# Swapping side chains on a nanobody against a DUF4168 protein

The target is a DUF4168 domain-containing protein from Lutimaribacter.

Target sequence: MTFTPKLTATLTAIALGLATPVVAQQTQVPNIAADDVTDAQVDAFVKAAIAVEEVRGIYDPQIEAAQDDASRKELMDQANTEAMQAVVDVQGVTPAEYLAIGRAARGDETLNSRIMVEYRSMTGR

Starting nanobody sequence: QVQLQESGGGLVQPGGSLRLSCAASGFTFSDYDMRWYRQAPGEEREFVAFIGSLFGITNYADSVKGRFTISRDNGKNTLYLQMNSLKPEDTAVYFCVAQSIFPPSSWGQGTQVTVSS

Co-folded model of the target and the binder:
Amino acid sequence: MTFTPKLTATLTAIALGLATPVVAQQTQVPNIAADDVTDAQVDAFVKAAIAVEEVRGIYDPQIEAAQDDASRKELMDQANTEAMQAVVDVQGVTPAEYLAIGRAARGDETLNSRIMVEYRSMTGR
Amino acid sequence: QVQLQESGGGLVQPGGSLRLSCAASGFTFSDYDMRWYRQAPGEEREFVAFIGSLFGITNYADSVKGRFTISRDNGKNTLYLQMNSLKPEDTAVYFCVAQSIFPPSSWGQGTQVTVSS
């Protein structure tokens, strides 16, 4: 499975005991207070965000070249799957934490600034 | 179900402006990265602009930089594309797309923009 060695191993108990469709996973994303996000979590979050951007950059030309709507949708869905795996591969953040930290940053200017500083540092932007 | 509905297209003269909207429903809009694509007749669908769910990071195709501005209002579940200094080359159907690290992605049906003298 292209998405799966670490995700499958990490989430096997979730798939068996809390077996949820992708939609239900989004409803289970915990809230995290912005003040509780550590510097290590900021570092991991930014690495995950960069990895997601890199995956999408690989797929974007293929999505543009797709000849019909079904192929285009399938490529975008593959890009999403590979982006999730890229998040799983980053030490220090899970896909659920990735979304939760993103939500916290939208509601907190200080956390947003911490993340933006680190992102610009890692990317030279 | 996830639904995206574009609006705001129309006919405009070169040098004019339009603002496209994409109304979203059926999902937590603020969690999604949003994109605009466009497609002219007989051409491939081309990336136009990106706005992230994180920090409002934006990205643009070189052909539209400085003329187009992507934005979002998470309180209204709406994505926008402000298009200024329009050229005939901008004539296309414009599509919005919602993307997350979770499949599936969602695509709108498109809105026509025509730039003609």
């Amino acid at each position: 499975m292209t998405f799966t060695p670490k995700l499958t191993a990490t989430l096997t108990a979730i798939a068996l005991g809390l077996a949820t469709p992708v939609v239900a996973q989004q409803t289970q994303v915990p809230n995290i207070a912005a003040d509780d996000v550590t510097d290590a979590q900021v570092d991991a979050f930014v690495k995950a965000a960069i990895a997601v951007e890199e995956v999408r950059g690989i797929y974007d030309p293929q999505i543009e070249a797709a000849q019909d709507d079904a192929s285009r949708k399938e490529l975008m869905d593959q890009a999403n799957t590979e982006a999730m795996q890229a998040v799983v591969d980053v030490q220090g953040v899970t896909p659920a934490e990735y979304l939760a930290i993103g939500r916290a940053a939208r509601g907190d200017e200080t956390l947003n600034s911490r993340i933006m500083v680190e992102y610009r540092s890692m990317t030279g932007r | 179900q996830v639904q995206l509905q574009e609006s705001g297209g129309g006919l405009v003269q070169p040098g004019g402006s339009l603002r496209l909207s994409c109304a979203a429903s059926g999902f937590t809009f603020s969690d999604y990265d949003m994109r605009w694509y466009r497609q002219a007749p007989g051409e491939e669908r081309e990336f136009v602009a990106f706005i992230g769910s994180l920090f409002g990071i934006t990205n643009y195709a070189d052909s539209v930089k400085g003329r187009f501005t992507i934005s979002r209002d998470n309180g209204k579940n709406t994505l926008y594309l402000q298009m200024n200094s329009l050229k005939p080359e901008d004539t296309a159907v414009y599509f919005c797309v919602a993307q997350s690290i979770f499949p599936p992605s969602s695509w709108g049906q498109g809105t026509q923009v025509t730039v003609s003298s």

All structures and outcomes here are computed predictions, and none has been checked by experiment.

## Trial 1: P103S

The starting nanobody is the first parent, the design each swap is compared with. Its CDR3 residue Pro103 only grazes the target's Val22, Asp77, Asn80 and Thr81. What happens with a more flexible serine?

Result: The swap is computed to be unfavorable, and proline stays. Ser103 makes a backbone hydrogen bond to target Asn80, but the binder's Ile101 loses contact with target Val52 and Tyr98. Proline's ring may hold the loop in a shape that seats Ile101.

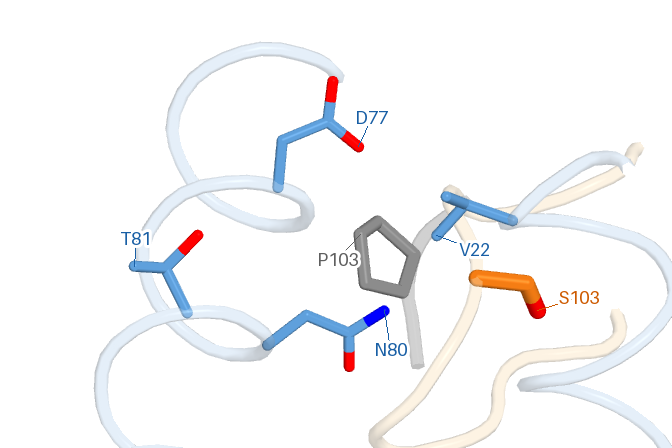
P103S beside target Val22, Asp77, Asn80 and Thr81, with the old side chain gray, the new one orange and target residues blue. The close-ups each come from a single predicted structure, whose polar contacts are dashed; some don't hold up in repeat predictions, and the text doesn't count them.

## Trial 2: T28V

In CDR1, Thr28 brushes the target's Arg103. How does valine, similar in shape but nonpolar, compare?

Result: Valine is computed to be favorable, giving a new parent. Val28 rests against target Gln26 and makes a backbone hydrogen bond to it, which probably accounts for the gain.

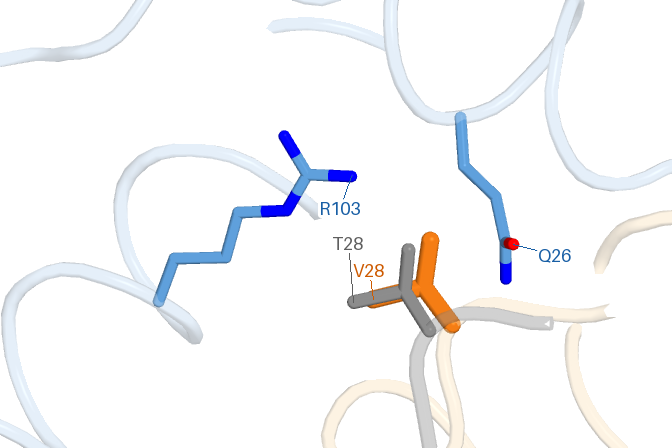
T28V with target Gln26 and Arg103.

## Trial 3: S105P

Ser105 in CDR3 lies against target Met76 and hydrogen-bonds to target Asp77 through both backbone and side chain. Can proline take its place?

Result: This is computed to be strongly unfavorable, with no reliable binding arrangement, so the parent stands. Proline has neither a hydroxyl nor a backbone NH, and likely cannot reproduce serine's bonds.

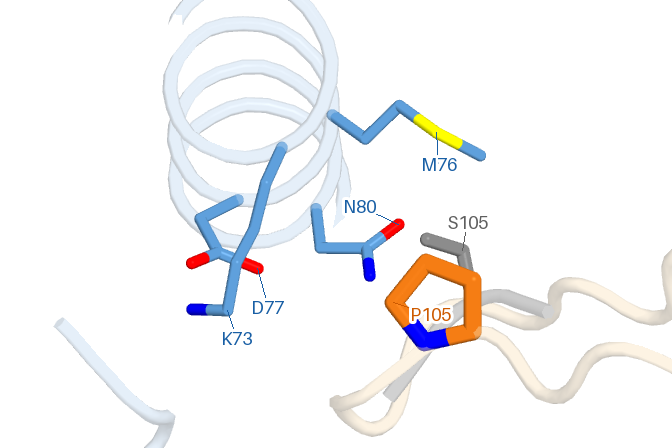
S105P with target Lys73, Met76, Asp77 and Asn80.

## Trial 4: D31E

CDR1's Asp31 leans on target Arg103 and forms salt bridges with both it and Arg106. What if the same charge reaches one carbon farther?

Result: The longer acid is computed to be strongly unfavorable and is dropped. Glu31 keeps only the bridge to Arg103, and the binder's Val28 loses its bond to target Gln26. Aspartate's length seems suited to engaging both arginines at once.

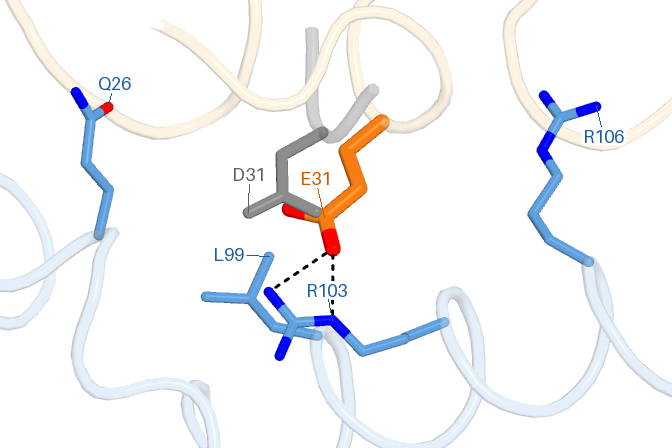
D31E with target Gln26, Leu99, Arg103 and Arg106.

## Trial 5: S105D

The binder's Ser105 still touches target Met76 and bonds to Asp77. How does a small, charged aspartate fare here?

Result: It is computed to be strongly unfavorable, so serine remains. Asp105 keeps the Met76 contact and bonds to target Asn80, but gives up the bonds to Asp77. A hydrogen-bonded pair becomes a pair of nearby negative charges, which probably repel.

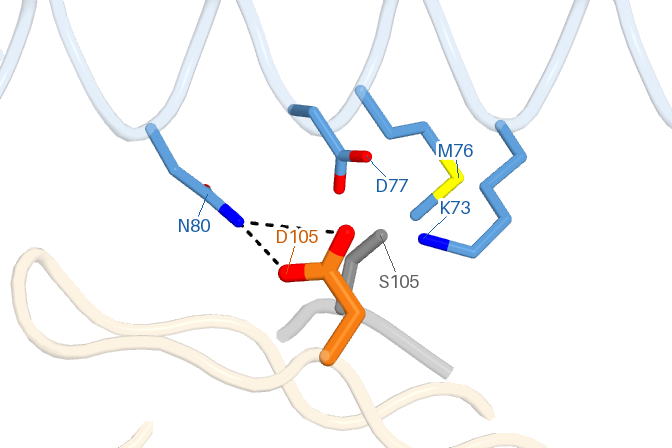
S105D with target Lys73, Met76, Asp77 and Asn80.

## Trial 6: S100T

Ser100 in CDR3 makes backbone hydrogen bonds to the target's Arg56 and Asn80. Does threonine's extra methyl group matter?

Result: The swap is computed to be about neutral and is not carried forward. Thr100 makes the same bonds, plausibly because backbone contacts depend little on the side chain.

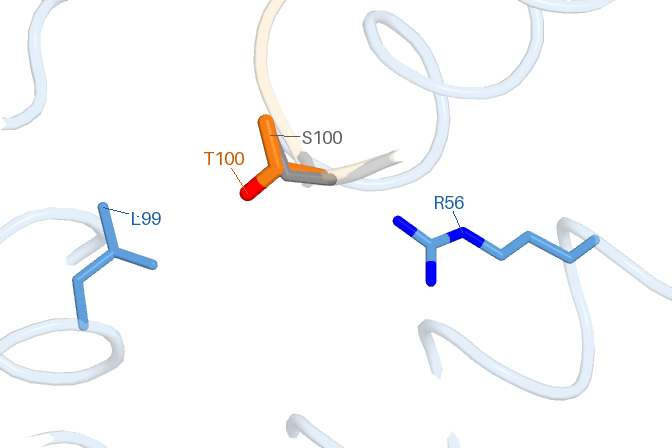
S100T with target Arg56 and Leu99.

## Trial 7: S105Q

Glutamine is neutral and can donate hydrogen bonds. Can it stand in for the binder's Ser105 against target Met76 and Asp77?

Result: Glutamine is computed to be strongly unfavorable, yielding no convincing complex, and the parent is kept. Together with proline and aspartate, it suggests that this spot needs a side chain that is both small and able to donate a hydrogen bond.

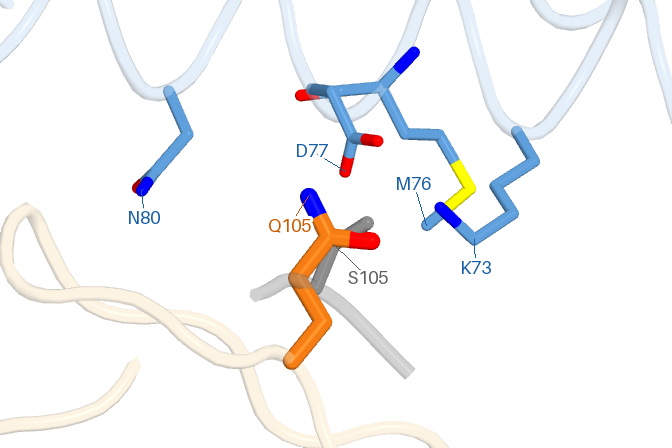
S105Q with target Lys73, Met76, Asp77 and Asn80.

## Trial 8: Q99V

CDR3's Gln99 contacts the target's Arg56 and Met76 while hydrogen-bonding to its Asn80. What does a compact, nonpolar valine do?

Result: The change is computed to be strongly unfavorable and is discarded. The nanobody can no longer be placed with confidence. Valine is shorter and has no amide, so it probably loses both reach and the bond to Asn80.

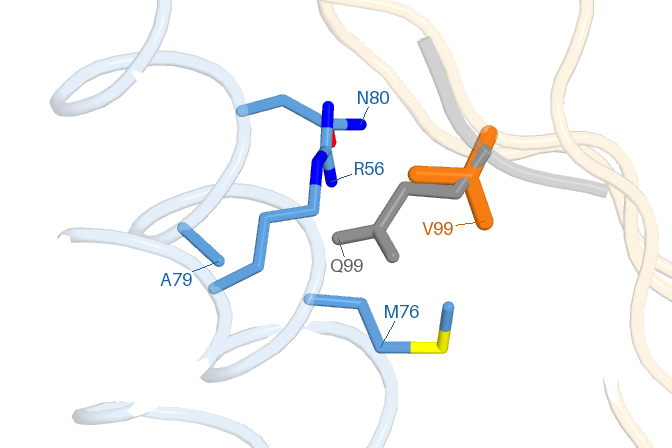
Q99V with target Arg56, Met76, Ala79 and Asn80.

## Trial 9: Y32P

Tyr32 in CDR1 sits against target Gln26. How does the loop respond to proline?

Result: Proline is computed to be strongly unfavorable, and tyrosine stays. Pro32 finds no lasting partner, and the nanobody shifts on the target. Its Val28 leaves Gln26 and its Asp31 loses the salt bridge to target Arg103, suggesting that proline distorts the surrounding loop.

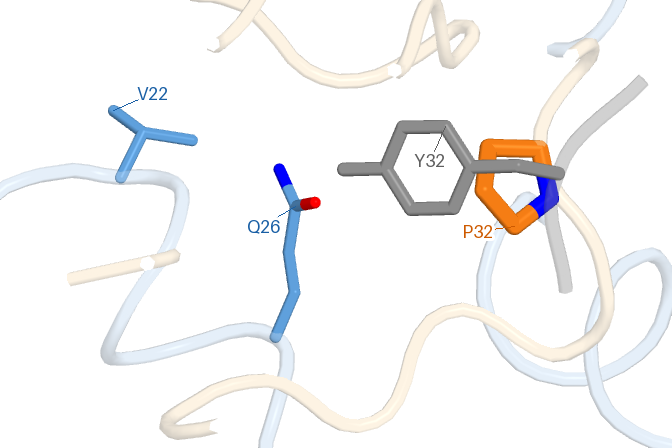
Y32P with target Val22 and Gln26.

## Trial 10: L54N+I57L

In CDR2, Leu54 contacts the target's Phe45, while Ile57 just reaches target Tyr119. What comes of a polar asparagine at 54 together with leucine at 57?

Result: The pair is computed to be favorable, and both swaps enter the parent. Asn54 stays against Phe45 and adds hydrogen bonds to target Tyr98 and Arg106. Leu57 only skims target Glu53 and Tyr119, while the binder's Phe55 gains contact with target Ala49. The new bonds are a plausible explanation, but neither swap is tested alone.

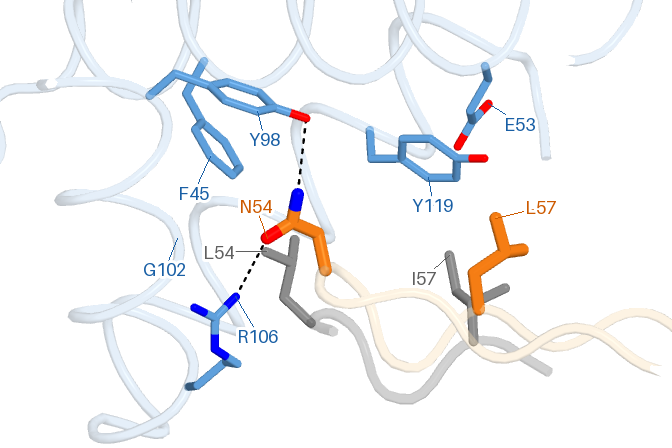
L54N+I57L with target Phe45, Glu53, Tyr98, Gly102, Arg106 and Tyr119.

## Trial 11: R35K

CDR1's Arg35 forms a salt bridge with target Asp60, close to the like-charged target Arg56. Is lysine an equivalent positive charge?

Result: Lysine is computed to be strongly unfavorable, with no dependable placement on the target, so arginine remains. Its longer reach and broad guanidinium group may be needed to engage Asp60.

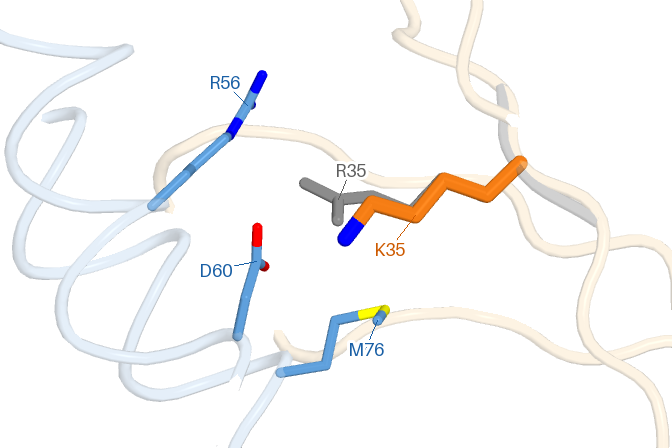
R35K laid onto the parent's pose, with target Arg56, Asp60 and Met76.

## Trial 12: S30T

Ser30 in CDR1 makes a backbone hydrogen bond to target Arg106. What changes with a branched threonine?

Result: The swap is computed to be unfavorable and is left behind. Thr30 makes the same bond, so the contacts do not explain the difference.

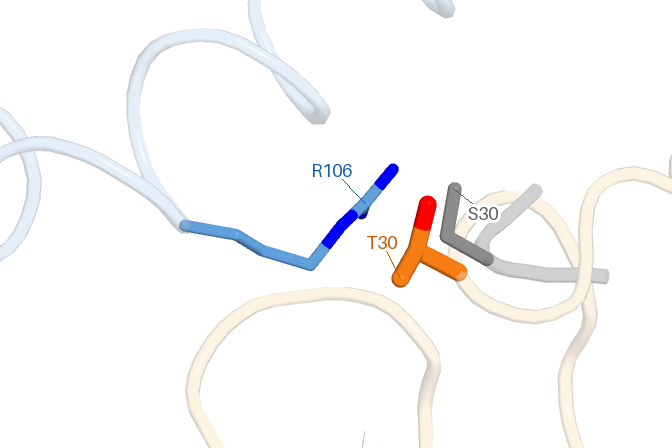
S30T with target Arg106.

## Trial 13: F55Y+F102L

CDR2's Phe55 nestles among target Phe45, Ala49, Ile115, Met116 and Tyr119. CDR3's Phe102 touches target Gln25, Gln26, Met84 and Leu99, with a backbone bond to Asn80. What if the first ring gains a hydroxyl and the second becomes leucine?

Result: Together they are computed to be strongly unfavorable, and neither is kept. No trustworthy complex emerges. A hydroxyl may be costly in that largely nonpolar pocket, or leucine may fit poorly, but the effects cannot be separated.

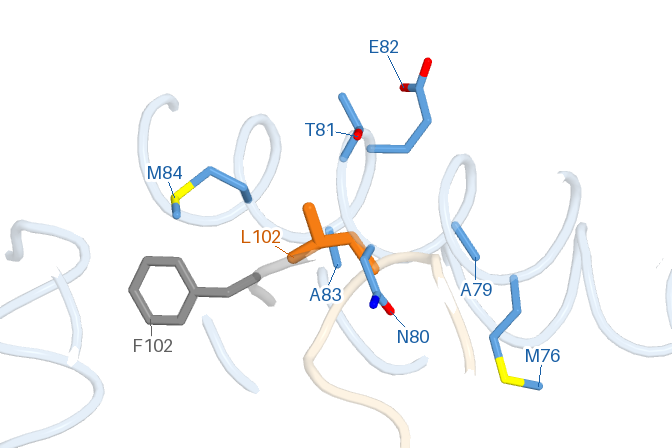
F102L, with the variant laid onto the parent's pose, beside target Met76, Asn80, Ala83 and Met84.

## Trial 14: F102G

The parent's Phe102 spreads across target Gln25, Gln26, Met84 and Leu99, and its backbone bonds to Asn80. What happens when glycine removes the side chain altogether?

Result: Glycine is computed to be strongly favorable, making this the new parent. Gly102 hydrogen-bonds backbone to backbone with target Asn80. Its small size and flexibility probably let CDR3 settle against that helix, outweighing the lost ring contacts. A side chain that touches a lot of surface is not necessarily helping.

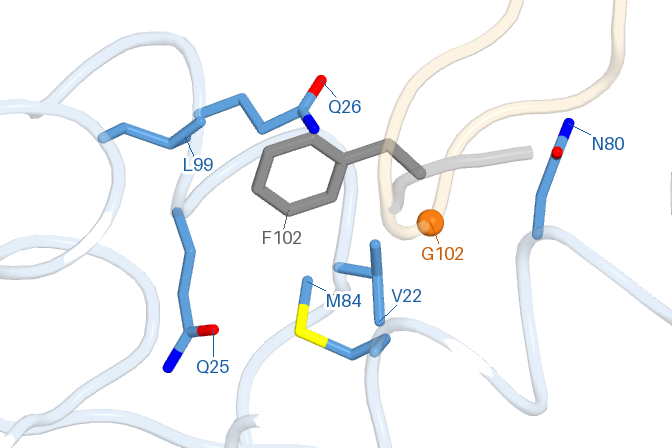
F102G with target Val22, Gln25, Gln26, Asn80, Met84 and Leu99.

## Trial 15: S53D+G102S

Ser53 in CDR2 makes a backbone bond to target Arg106, and the binder's Gly102 bonds to the backbone of target Asn80. How do an acid at 53 and a serine at 102 fare together?

Result: The combination is computed to be strongly unfavorable, leaving the parent unchanged. Asp53 has no stable contact, despite a charge that complements Arg106, and Ser102 only grazes Asn80. The binder's Asn54 also loses its bond to target Tyr98. Either swap, or both, could be responsible.

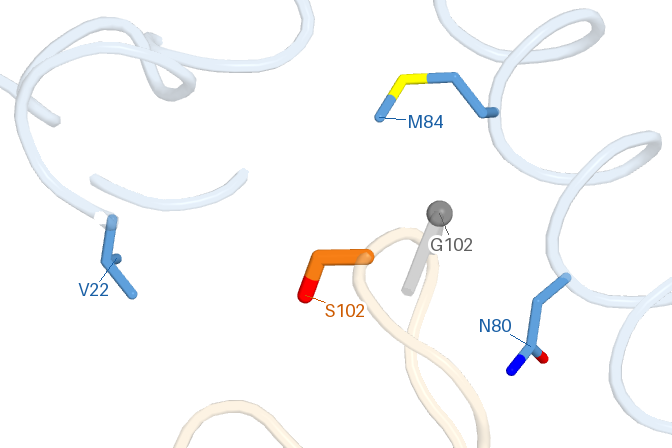
G102S with target Val22, Asn80 and Met84.

## Trial 16: D33I+S100N

CDR1's Asp33 forms a salt bridge with target Arg56, and in this parent Ser100 hydrogen-bonds to target Gln26. What follows from isoleucine at 33 and asparagine at 100?

Result: This pair is computed to be roughly neutral and is not adopted. Ile33 lies against Arg56, while Asn100 makes only glancing contact with target Gln26, Asn80 and Leu99. Nonpolar contact may substitute for the salt bridge, though the swaps could also offset each other.

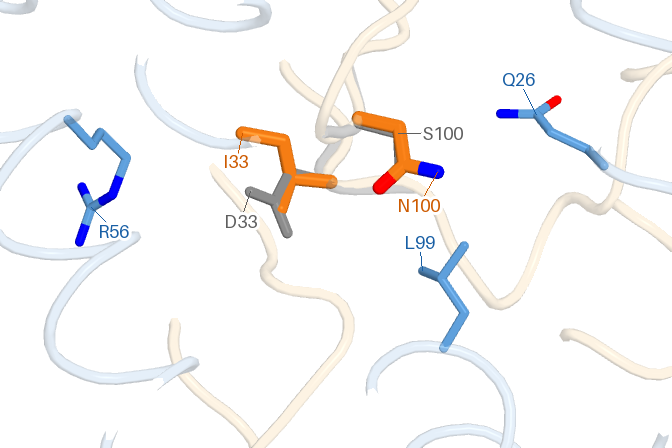
D33I+S100N with target Gln26, Arg56 and Leu99.

## Trial 17: F55W

The binder's Phe55 now contacts target Ala49, Ile115, Met116 and Tyr119. How does the larger ring system of tryptophan suit this pocket?

Result: Tryptophan is computed to be unfavorable, so phenylalanine stays. Trp55 touches the same residues, but the binder's Val28, Ser30 and Leu57 lose their packing against target Arg103, Arg106 and Glu53, respectively. The added bulk may nudge CDR1 and CDR2 out of place.

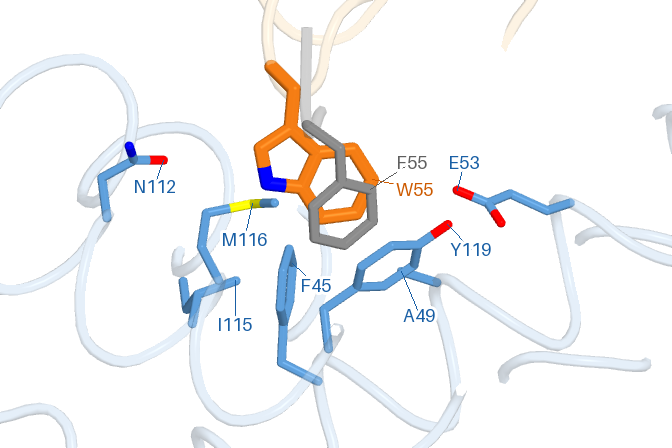
F55W with target Phe45, Ala49, Glu53, Asn112, Ile115, Met116 and Tyr119.

## What the predictions favor

The best design carries T28V+L54N+I57L+F102G. It is computed to be far more favorable than the start, with a confidently predicted interface.

Final sequence: QVQLQESGGGLVQPGGSLRLSCAASGFVFSDYDMRWYRQAPGEEREFVAFIGSNFGLTNYADSVKGRFTISRDNGKNTLYLQMNSLKPEDTAVYFCVAQSIGPPSSWGQGTQVTVSS

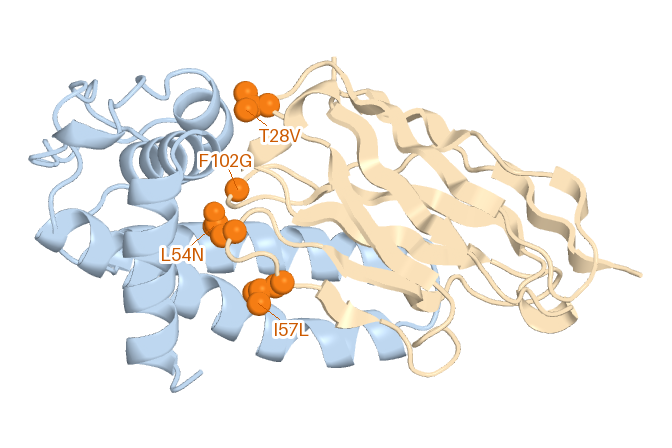
The final complex, with the target pale blue, the binder pale orange and side chains that differ from the start as orange spheres.

The predictions favor a CDR3 that fits closely along the target helix bearing Met76, Asp77 and Asn80. That means glutamine at 99 and a small serine at 105 for hydrogen bonds, with glycine at 102 and proline at 103, probably for loop shape. Ile101, never swapped, supplies nonpolar contact with target Val52, Ala83, Met84, Val87, Tyr98 and Leu99. The framework, also untested, adds Tyr37 and Trp107 against target Met76, and Arg45 paired with target Asp69.

In CDR1, the favored charges come with particular shapes: a short aspartate at 31 for target Arg103 and Arg106, and arginine at 35 for target Asp60. Valine is preferred at 28 and serine at 30. In CDR2, the predictions favor phenylalanine at 55 for the pocket around target Ile115 and Met116, with a hydrogen-bonding Asn54 and Leu57 supported as a pair.

The swaps to avoid are proline at binder positions 32 or 105, an acid or a long side chain at 105, valine at 99, and extra bulk at 55 or 102. Even charge-preserving swaps at 31 and 35 carry a large predicted cost. Position 100, and possibly 33, appears to leave more room for variation.